Researcher: The target is a DUF1858 domain-containing protein from Bacillota: MDQIIIASNTSVYELVNKYPQILEIMVDLGFKDIVKPGILQTMGKVMTLEKGAKMKKIAWEEIVNKFEAKGFSIV

The starting nanobody is: QVQLVESGGGLVQAGGSLRLSCAASGRTDYILDMGWFRQAPGKEREFVAVVNVIVGITDYAHSVKGRFTISRDNAKNTVYLQMNSLKPEDTAVYYCAVNLLESRSPEFKYWGQGTQVTVSS

Predicted starting complex, target first:
């Protein structure tokens, strides 16, 4: 079963716009502020998974594993 | 192009309950948030409640917290506002509104026609 390839430096807005399921994955990882009305369409355009991981001090491996479990391969 | 139809408004005595419904149709697969706002005569429209339709997280205005509950029927693209312990100050026209994932603005873009809620003492 092929995984969907996403780049670690793609904006969160762009990722969720193309794959809305990614929003659920991010909330499960602890990125709950992204669901506040308007945040995705503003800050989400400059936020990336890499930046979010650093800010929240979440291990990159944890993010990769969670995304891979949902069918996304991060490059 | 999202069309919103509210229902369930009416006249109720203080302390009573009402349940509002808002059915969305059209291009509903891009809806990110659905919410309720209200406007009393001579006042500015104010936020009441919102739900994120992807993850189900909700938020409420302080004035209604604990009395109102927003919920969503995923299968019907419908949101509900359960309004308990109603007070005369809850009297207003209640509007359903949606924000889209693909919107270039953080503002709610589509609005229903409104449904009147009147709470008598």
């Amino acid at each position: 079963m092929d995984q969907i390839i996403i780049a670690s430096n793609t904006s969160v807005y762009e990722l969720v716009n193309k794959y809305p399921q990614i929003l659920e994955i991010m909330v499960d990882l602890g990125f709950k502020d992204i669901v506040k009305p308007g945040i995705l369409q503003t800050m989400g355009k400059v936020m990336t998974l890499e930046k979010g991981a650093k800010m929240k001090k979440i291990a990159w491996e944890e993010i990769v594993n969670k995304f891979e479990a949902k069918g996304f391969s991060i490059v | 192009q999202v069309q919103l139809v509210e229902s369930g408004g009416g006249l109720v005595q203080a302390g009573g309950s009402l349940r509002l419904s808002c059915a969305a149709s059209g291009r509903t697969d891009y809806i990110l948030d659905m919410g309720w706002f209200r406007q009393a005569p001579g006042k500015e429209r104010e936020f009441v409640a919102v739900v994120n339709v992807i993850v189900g997280i909700t938020d409420y205005a302080h004035s209604v917290k604990g009395r109102f509950t927003i919920s969503r029927d995923n299968a019907k693209n419908t949101v509900y506002l359960q309004m308990n312990s109603l007070k005369p100050e809850d009297t207003a026209v209640y509007y359903c509104a949606v924000n889209l994932l693909e919107s270039r603005s953080p503002e709610f873009k589509y609005w229903g026609q409104g449904t009147q809620v009147t709470v008598s003492s």

Modeller: Every structure and every effect on binding here comes from a computer prediction, and none is measured.

Researcher: Numbering sequentially along each chain, what does p.Ile54Trp + p.Ile57Phe + p.Pro106His do to the nanobody?

Modeller: Predicted binding is weaker, so the starting design stays. Its CDR2 residues Ile54 and Ile57 rest on target Leu23 and Val35 respectively, while Pro106 in CDR3 meets target Gly38 and Thr42. The variant cannot be placed reliably on the target. The larger rings may crowd these contacts, but no single swap can be blamed.

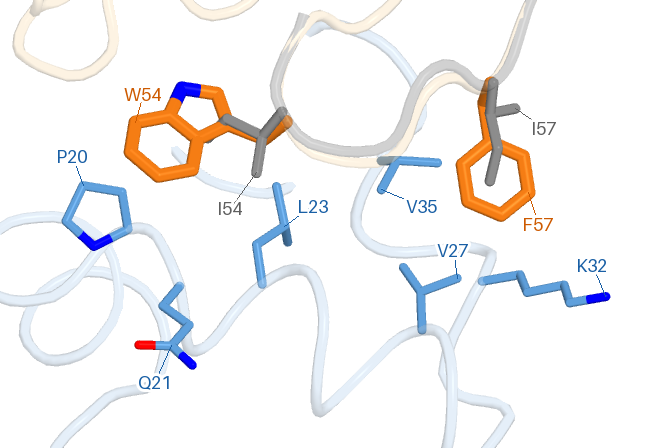
The swaps p.Ile54Trp + p.Ile57Phe are laid onto the starting pose near target Leu23, Val27 and Val35, with old side chains gray, new ones orange and target residues blue. Only one of the repeated predictions is pictured each time, with dashes for its possible hydrogen bonds; the description keeps to bonds found in a majority of the models.

Researcher: What about p.Arg104Thr in CDR3?

Modeller: Predicted binding is much stronger, making this the current lead. Arg104 only grazes target Lys45, whereas Thr104 forms a backbone hydrogen bond to it. Removing a long, positive side chain beside a lysine plausibly lets the loop settle closer. Elsewhere, binder Ser103 gains a backbone hydrogen bond to target Tyr13, while binder Asn99 and Leu100 lose their hydrogen bonds to target Gln41.

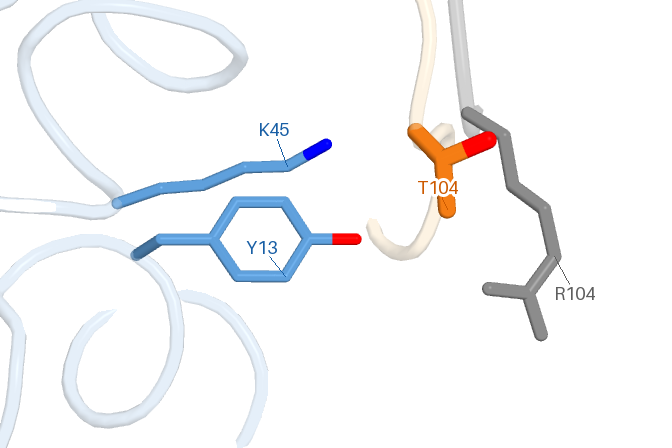
The swap p.Arg104Thr is shown with target Tyr13 and Lys45.

Researcher: With Thr104 in place, how does p.Val55Phe + p.Pro106Tyr fare?

Modeller: It is predicted to be very harmful and is dropped. Binder Val55 nestles among target Leu23, Glu24 and Val35, and binder Pro106 lies against target Gly38 and Thr42. Both are compact, so aromatic replacements may not fit, although there is no dependable model of the new complex to confirm that.

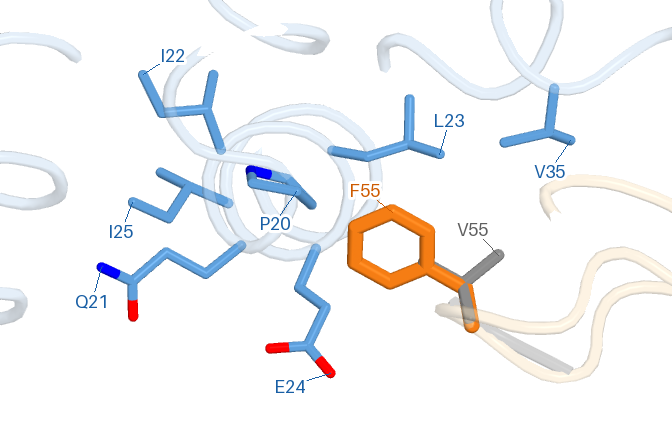
The swap p.Val55Phe is overlaid on the current lead's pose near target Leu23, Glu24 and Val35.

Researcher: And p.Leu32Trp + p.Asn52Phe + p.Ser105His, one swap in each CDR?

Modeller: Predicted binding is far weaker, so the current lead stands. Binder Leu32 only brushes target Leu23, Leu40 and Gln41, binder Asn52 leans on target Val35, and binder Ser105 hardly reaches target Gln41. Bigger side chains can fill gaps, but this variant has no trustworthy binding position, perhaps because there is less room than the light contacts suggest.

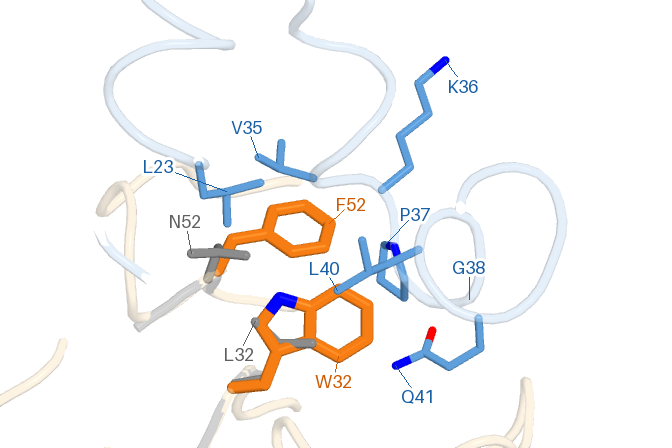
The swaps p.Leu32Trp + p.Asn52Phe are overlaid on the current lead's pose beside target Leu23, Val35, Leu40 and Gln41.

Researcher: What happens with p.Ile54Val + p.Ser105Leu?

Modeller: The pair is predicted to be strongly harmful and is set aside. Binder Ile54 covers target Pro20 and Leu23, and valine offers them one carbon less. Leucine adds greasy bulk where binder Ser105 skims the polar target Gln41. Either could matter, and the new contacts are too uncertain to tell.

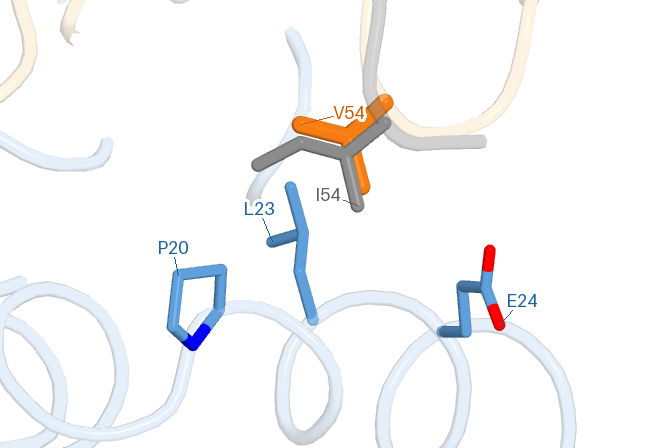
The swap p.Ile54Val appears with target Pro20, Leu23 and Glu24.

Researcher: How about p.Leu101Arg + p.Glu102Phe in CDR3?

Modeller: Predicted binding is far stronger, and this variant becomes the current lead. Like the leucine before it, Arg101 contacts target Pro20, but it also lies along target Asn17 and hydrogen bonds to that residue's backbone. Phe102 keeps the glutamate's backbone hydrogen bonds to target Tyr13 and Asn17 and adds packing against Asn17. Binder Asp33 also picks up target Pro37. Fuller coverage of Asn17 may explain the gain, though the two swaps cannot be separated.

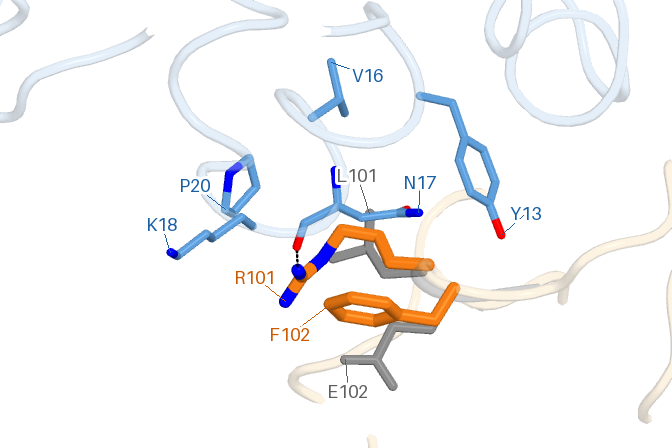
The swaps p.Leu101Arg + p.Glu102Phe are shown with target Tyr13, Asn17 and Pro20.

Researcher: From there, what does p.Phe102Ser + p.Ser105Thr do?

Modeller: It is predicted to be harmless but brings no real gain, so the current lead stays. Ser102 keeps the backbone bond to target Tyr13 and loses hold of target Asn17. Thr105, like serine, only grazes target Gln41. Elsewhere, binder Leu32 gains packing with target Leu40, binder Leu100 a backbone bond to Gln41, and binder Arg101 a bond to the backbone of target Val16, while binder Ile57 leaves target Val27. The gains and losses may cancel.

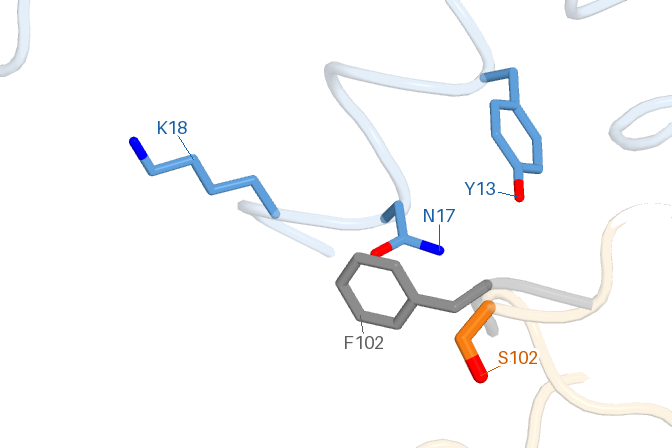
The swap p.Phe102Ser appears beside target Tyr13, Asn17 and Lys18.

Researcher: What is the result of p.Val55Asn + p.Phe102Gln?

Modeller: Predicted binding is much weaker, and neither swap is kept. Asparagine puts a polar amide where binder Val55 meets target Leu23, Glu24 and Val35, and glutamine removes the ring lying on target Asn17. Burying an amide in a mostly nonpolar patch could be costly, but no reliable bound arrangement emerges to show it.

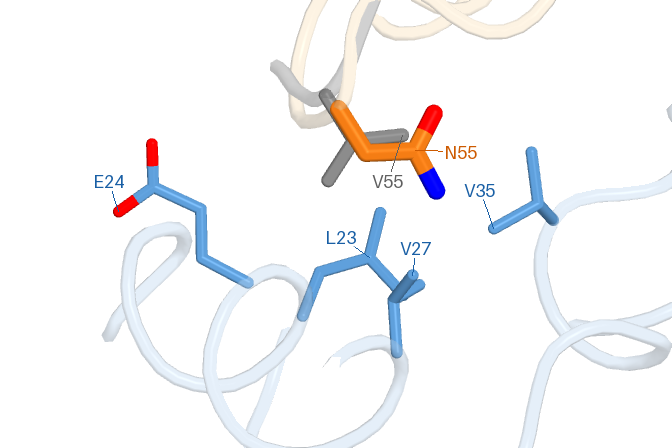
The swap p.Val55Asn is laid onto the current lead's pose among target Leu23, Glu24, Val27 and Val35.

Researcher: And p.Asp33Leu + p.Ile54Leu + p.Ser103His?

Modeller: Together they are predicted to be very harmful, leaving the current lead in place. There, Asp33 in CDR1 touches target Pro37, binder Ile54 sits on target Pro20 and Leu23, and binder Ser103 makes a backbone bond to target Tyr13. The variant's placement is uncertain. Leucine is about as greasy as isoleucine, so any cost at 54 would probably reflect shape, but the other swaps could equally be responsible.

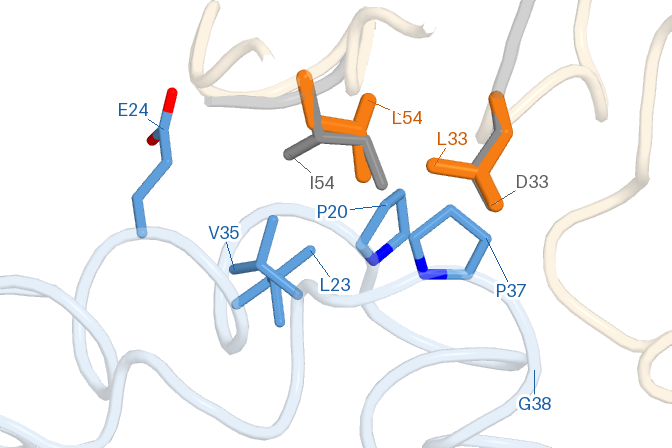
The swaps p.Asp33Leu + p.Ile54Leu are overlaid on the current lead's pose near target Pro20, Leu23 and Pro37.

Researcher: How does p.Asn99Leu + p.Arg101Leu + p.Phe102Tyr compare?

Modeller: It is predicted to be helpful and takes over as the current lead. Leu99 packs against target Gln41, which asparagine scarcely reaches. Leu101 gives up arginine's contacts with target Asn17 and rests on target Val16 and Pro20, a natural nonpolar match. Tyr102 retains phenylalanine's contacts and adds a hydrogen bond to the Asn17 backbone, presumably through its hydroxyl. Tyrosine may thus inherit arginine's bonding role, although the credit belongs to the three swaps jointly.

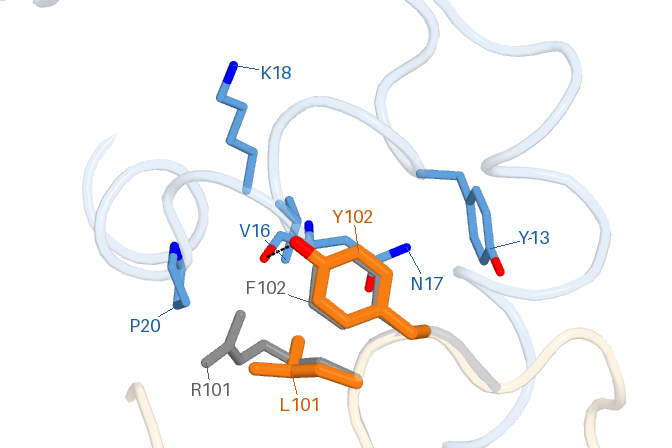
The swaps p.Arg101Leu + p.Phe102Tyr are shown with target Tyr13, Val16, Asn17 and Pro20.

Researcher: On that background, what does p.Ile54Gly do alone?

Modeller: Predicted binding is far weaker, so isoleucine stays. Glycine removes the side chain that covers target Pro20 and Leu23, and the complex is no longer modelled with confidence. This single swap shows that the position matters to the prediction, probably through nonpolar packing, though glycine may also loosen CDR2.

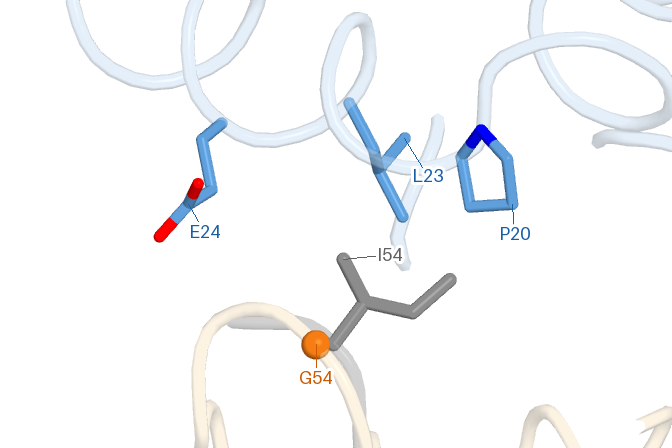
The swap p.Ile54Gly is laid onto the current lead's pose beside target Pro20, Leu23 and Glu24.

Researcher: What about p.Asn52Tyr + p.Ile57Met + p.Tyr102Trp?

Modeller: This variant is predicted to be highly harmful and is discarded. Binder Asn52 and Ile57 share target Val35, with Ile57 also reaching target Val27, so a ring and a longer chain might disturb that fit. Tryptophan also lacks the hydroxyl that likely links binder Tyr102 to target Asn17. With no credible pose, the cause remains open.

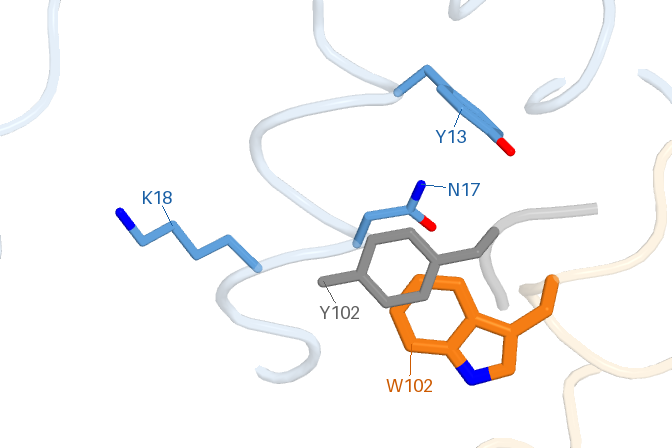
The swap p.Tyr102Trp appears with target Tyr13, Asn17 and Lys18.

Researcher: And p.Val55Ala + p.Leu99Phe?

Modeller: Predicted binding is much weaker, and the current lead holds. Alanine trims the side chain that meets target Leu23, Glu24 and Val35, while phenylalanine enlarges the one against target Gln41. A gap at one site or crowding at the other is plausible, but the variant's contacts cannot be read reliably.

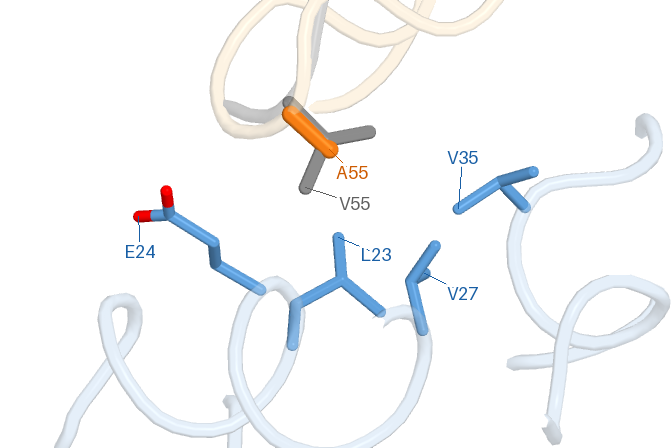
The swap p.Val55Ala is shown among target Leu23, Glu24, Val27 and Val35.

Researcher: What if the combination is p.Val55Ala + p.Tyr102Glu + p.Phe108Trp?

Modeller: That is also predicted to be very harmful and is not kept. Besides shortening binder Val55, it replaces the ring on target Asn17 with a negative charge and enlarges the ring on target Pro37. No convincing complex results. Both variants with Ala55 fare badly, which casts suspicion on that swap without isolating it.

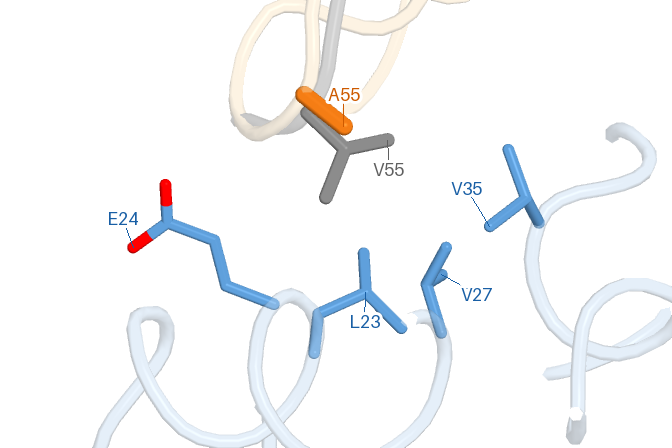
The swap p.Val55Ala is overlaid on the current lead's pose near target Leu23, Glu24, Val27 and Val35.

Researcher: How does p.Phe108Ile fare by itself?

Modeller: It makes predicted binding far weaker, so phenylalanine remains. This CDR3 residue lies against target Pro37, and aromatic faces often pair well with proline rings. Isoleucine leaves the binding position unresolved, suggesting that being nonpolar is not enough here without the ring's shape or reach.

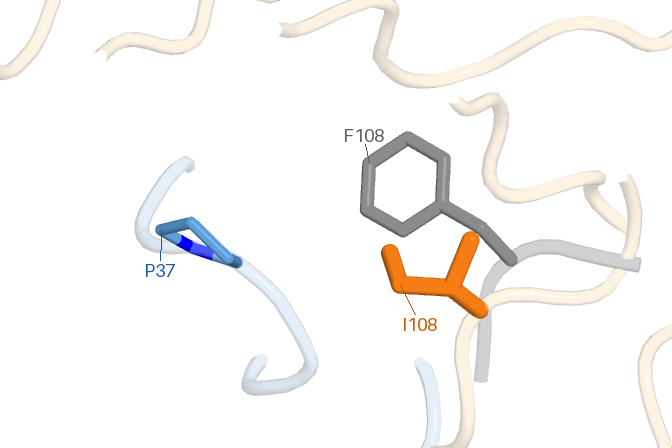
The swap p.Phe108Ile appears beside target Pro37.

Researcher: What does p.Leu99Ala + p.Tyr102Gly + p.Ser105Asp do?

Modeller: It is predicted to be strongly harmful, so the current lead is unchanged. Ala99 loses the packing against target Gln41, which Asp105, like serine, only brushes. Gly102 keeps the backbone bonds to target Tyr13 and Asn17 but loses tyrosine's packing and extra hydrogen bond. Binder Leu101 gains contact with Asn17, while binder Asp33 leaves target Pro37. The backbone bonds apparently cannot make up for the combined losses.

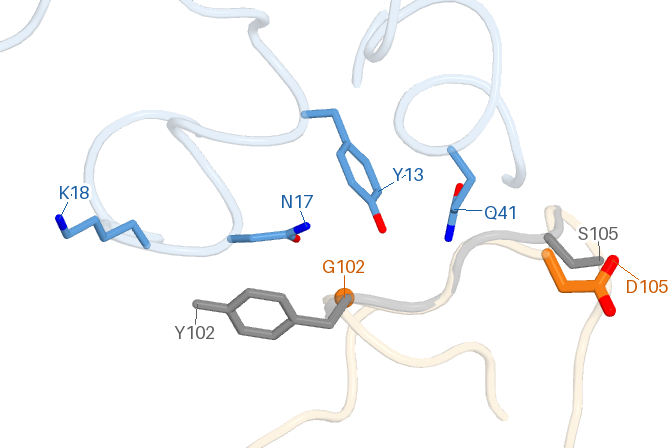
The swaps p.Tyr102Gly + p.Ser105Asp are shown with target Tyr13, Asn17, Lys18 and Gln41.

Researcher: Which variant ranks best overall?

Modeller: The one carrying p.Asn99Leu + p.Glu102Tyr + p.Arg104Thr relative to the start, with position 101 back at leucine. Its predicted binding is far stronger than the starting design's, and its interface is modelled with confidence.

Its sequence is: QVQLVESGGGLVQAGGSLRLSCAASGRTDYILDMGWFRQAPGKEREFVAVVNVIVGITDYAHSVKGRFTISRDNAKNTVYLQMNSLKPEDTAVYYCAVLLLYSTSPEFKYWGQGTQVTVSS

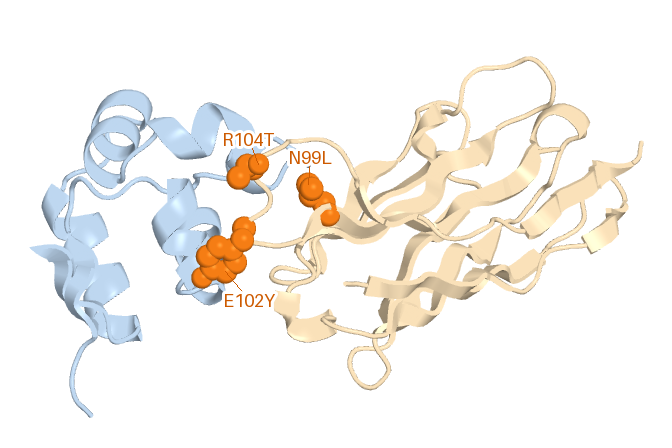
The whole final complex shows the target in pale blue and the binder in pale orange, with side chains that differ from the start as orange spheres.

Researcher: So what does this target want from a binder?

Modeller: The predictions favor branched, nonpolar side chains in CDR2, with Ile54, Val55 and Ile57 covering the target patch of Pro20, Leu23, Val27 and Val35. They also favor binder Phe108 on target Pro37, supported by binder Asp33 and Val50, and a compact binder Pro106 against target Gly38, Gln41 and Thr42. Of these, only Ile54 and Phe108 are backed by single swaps.

Elsewhere in CDR3, they clearly prefer small, neutral threonine to arginine at 104, beside target Lys45. As a set, they favor Leu99 on target Gln41, Leu101 on target Val16 and Pro20, and Tyr102 on target Asn17, with backbone bonds from binder positions 102 and 103 to target Tyr13. A ring at 102 is not indispensable, since serine is tolerated in one combination.

The predictions argue against stripping the side chain from binder position 54 or trading the ring at 108 for isoleucine. Less certainly, because those swaps come in groups, they disfavor bulky aromatics in CDR2 and a smaller or polar residue at 55.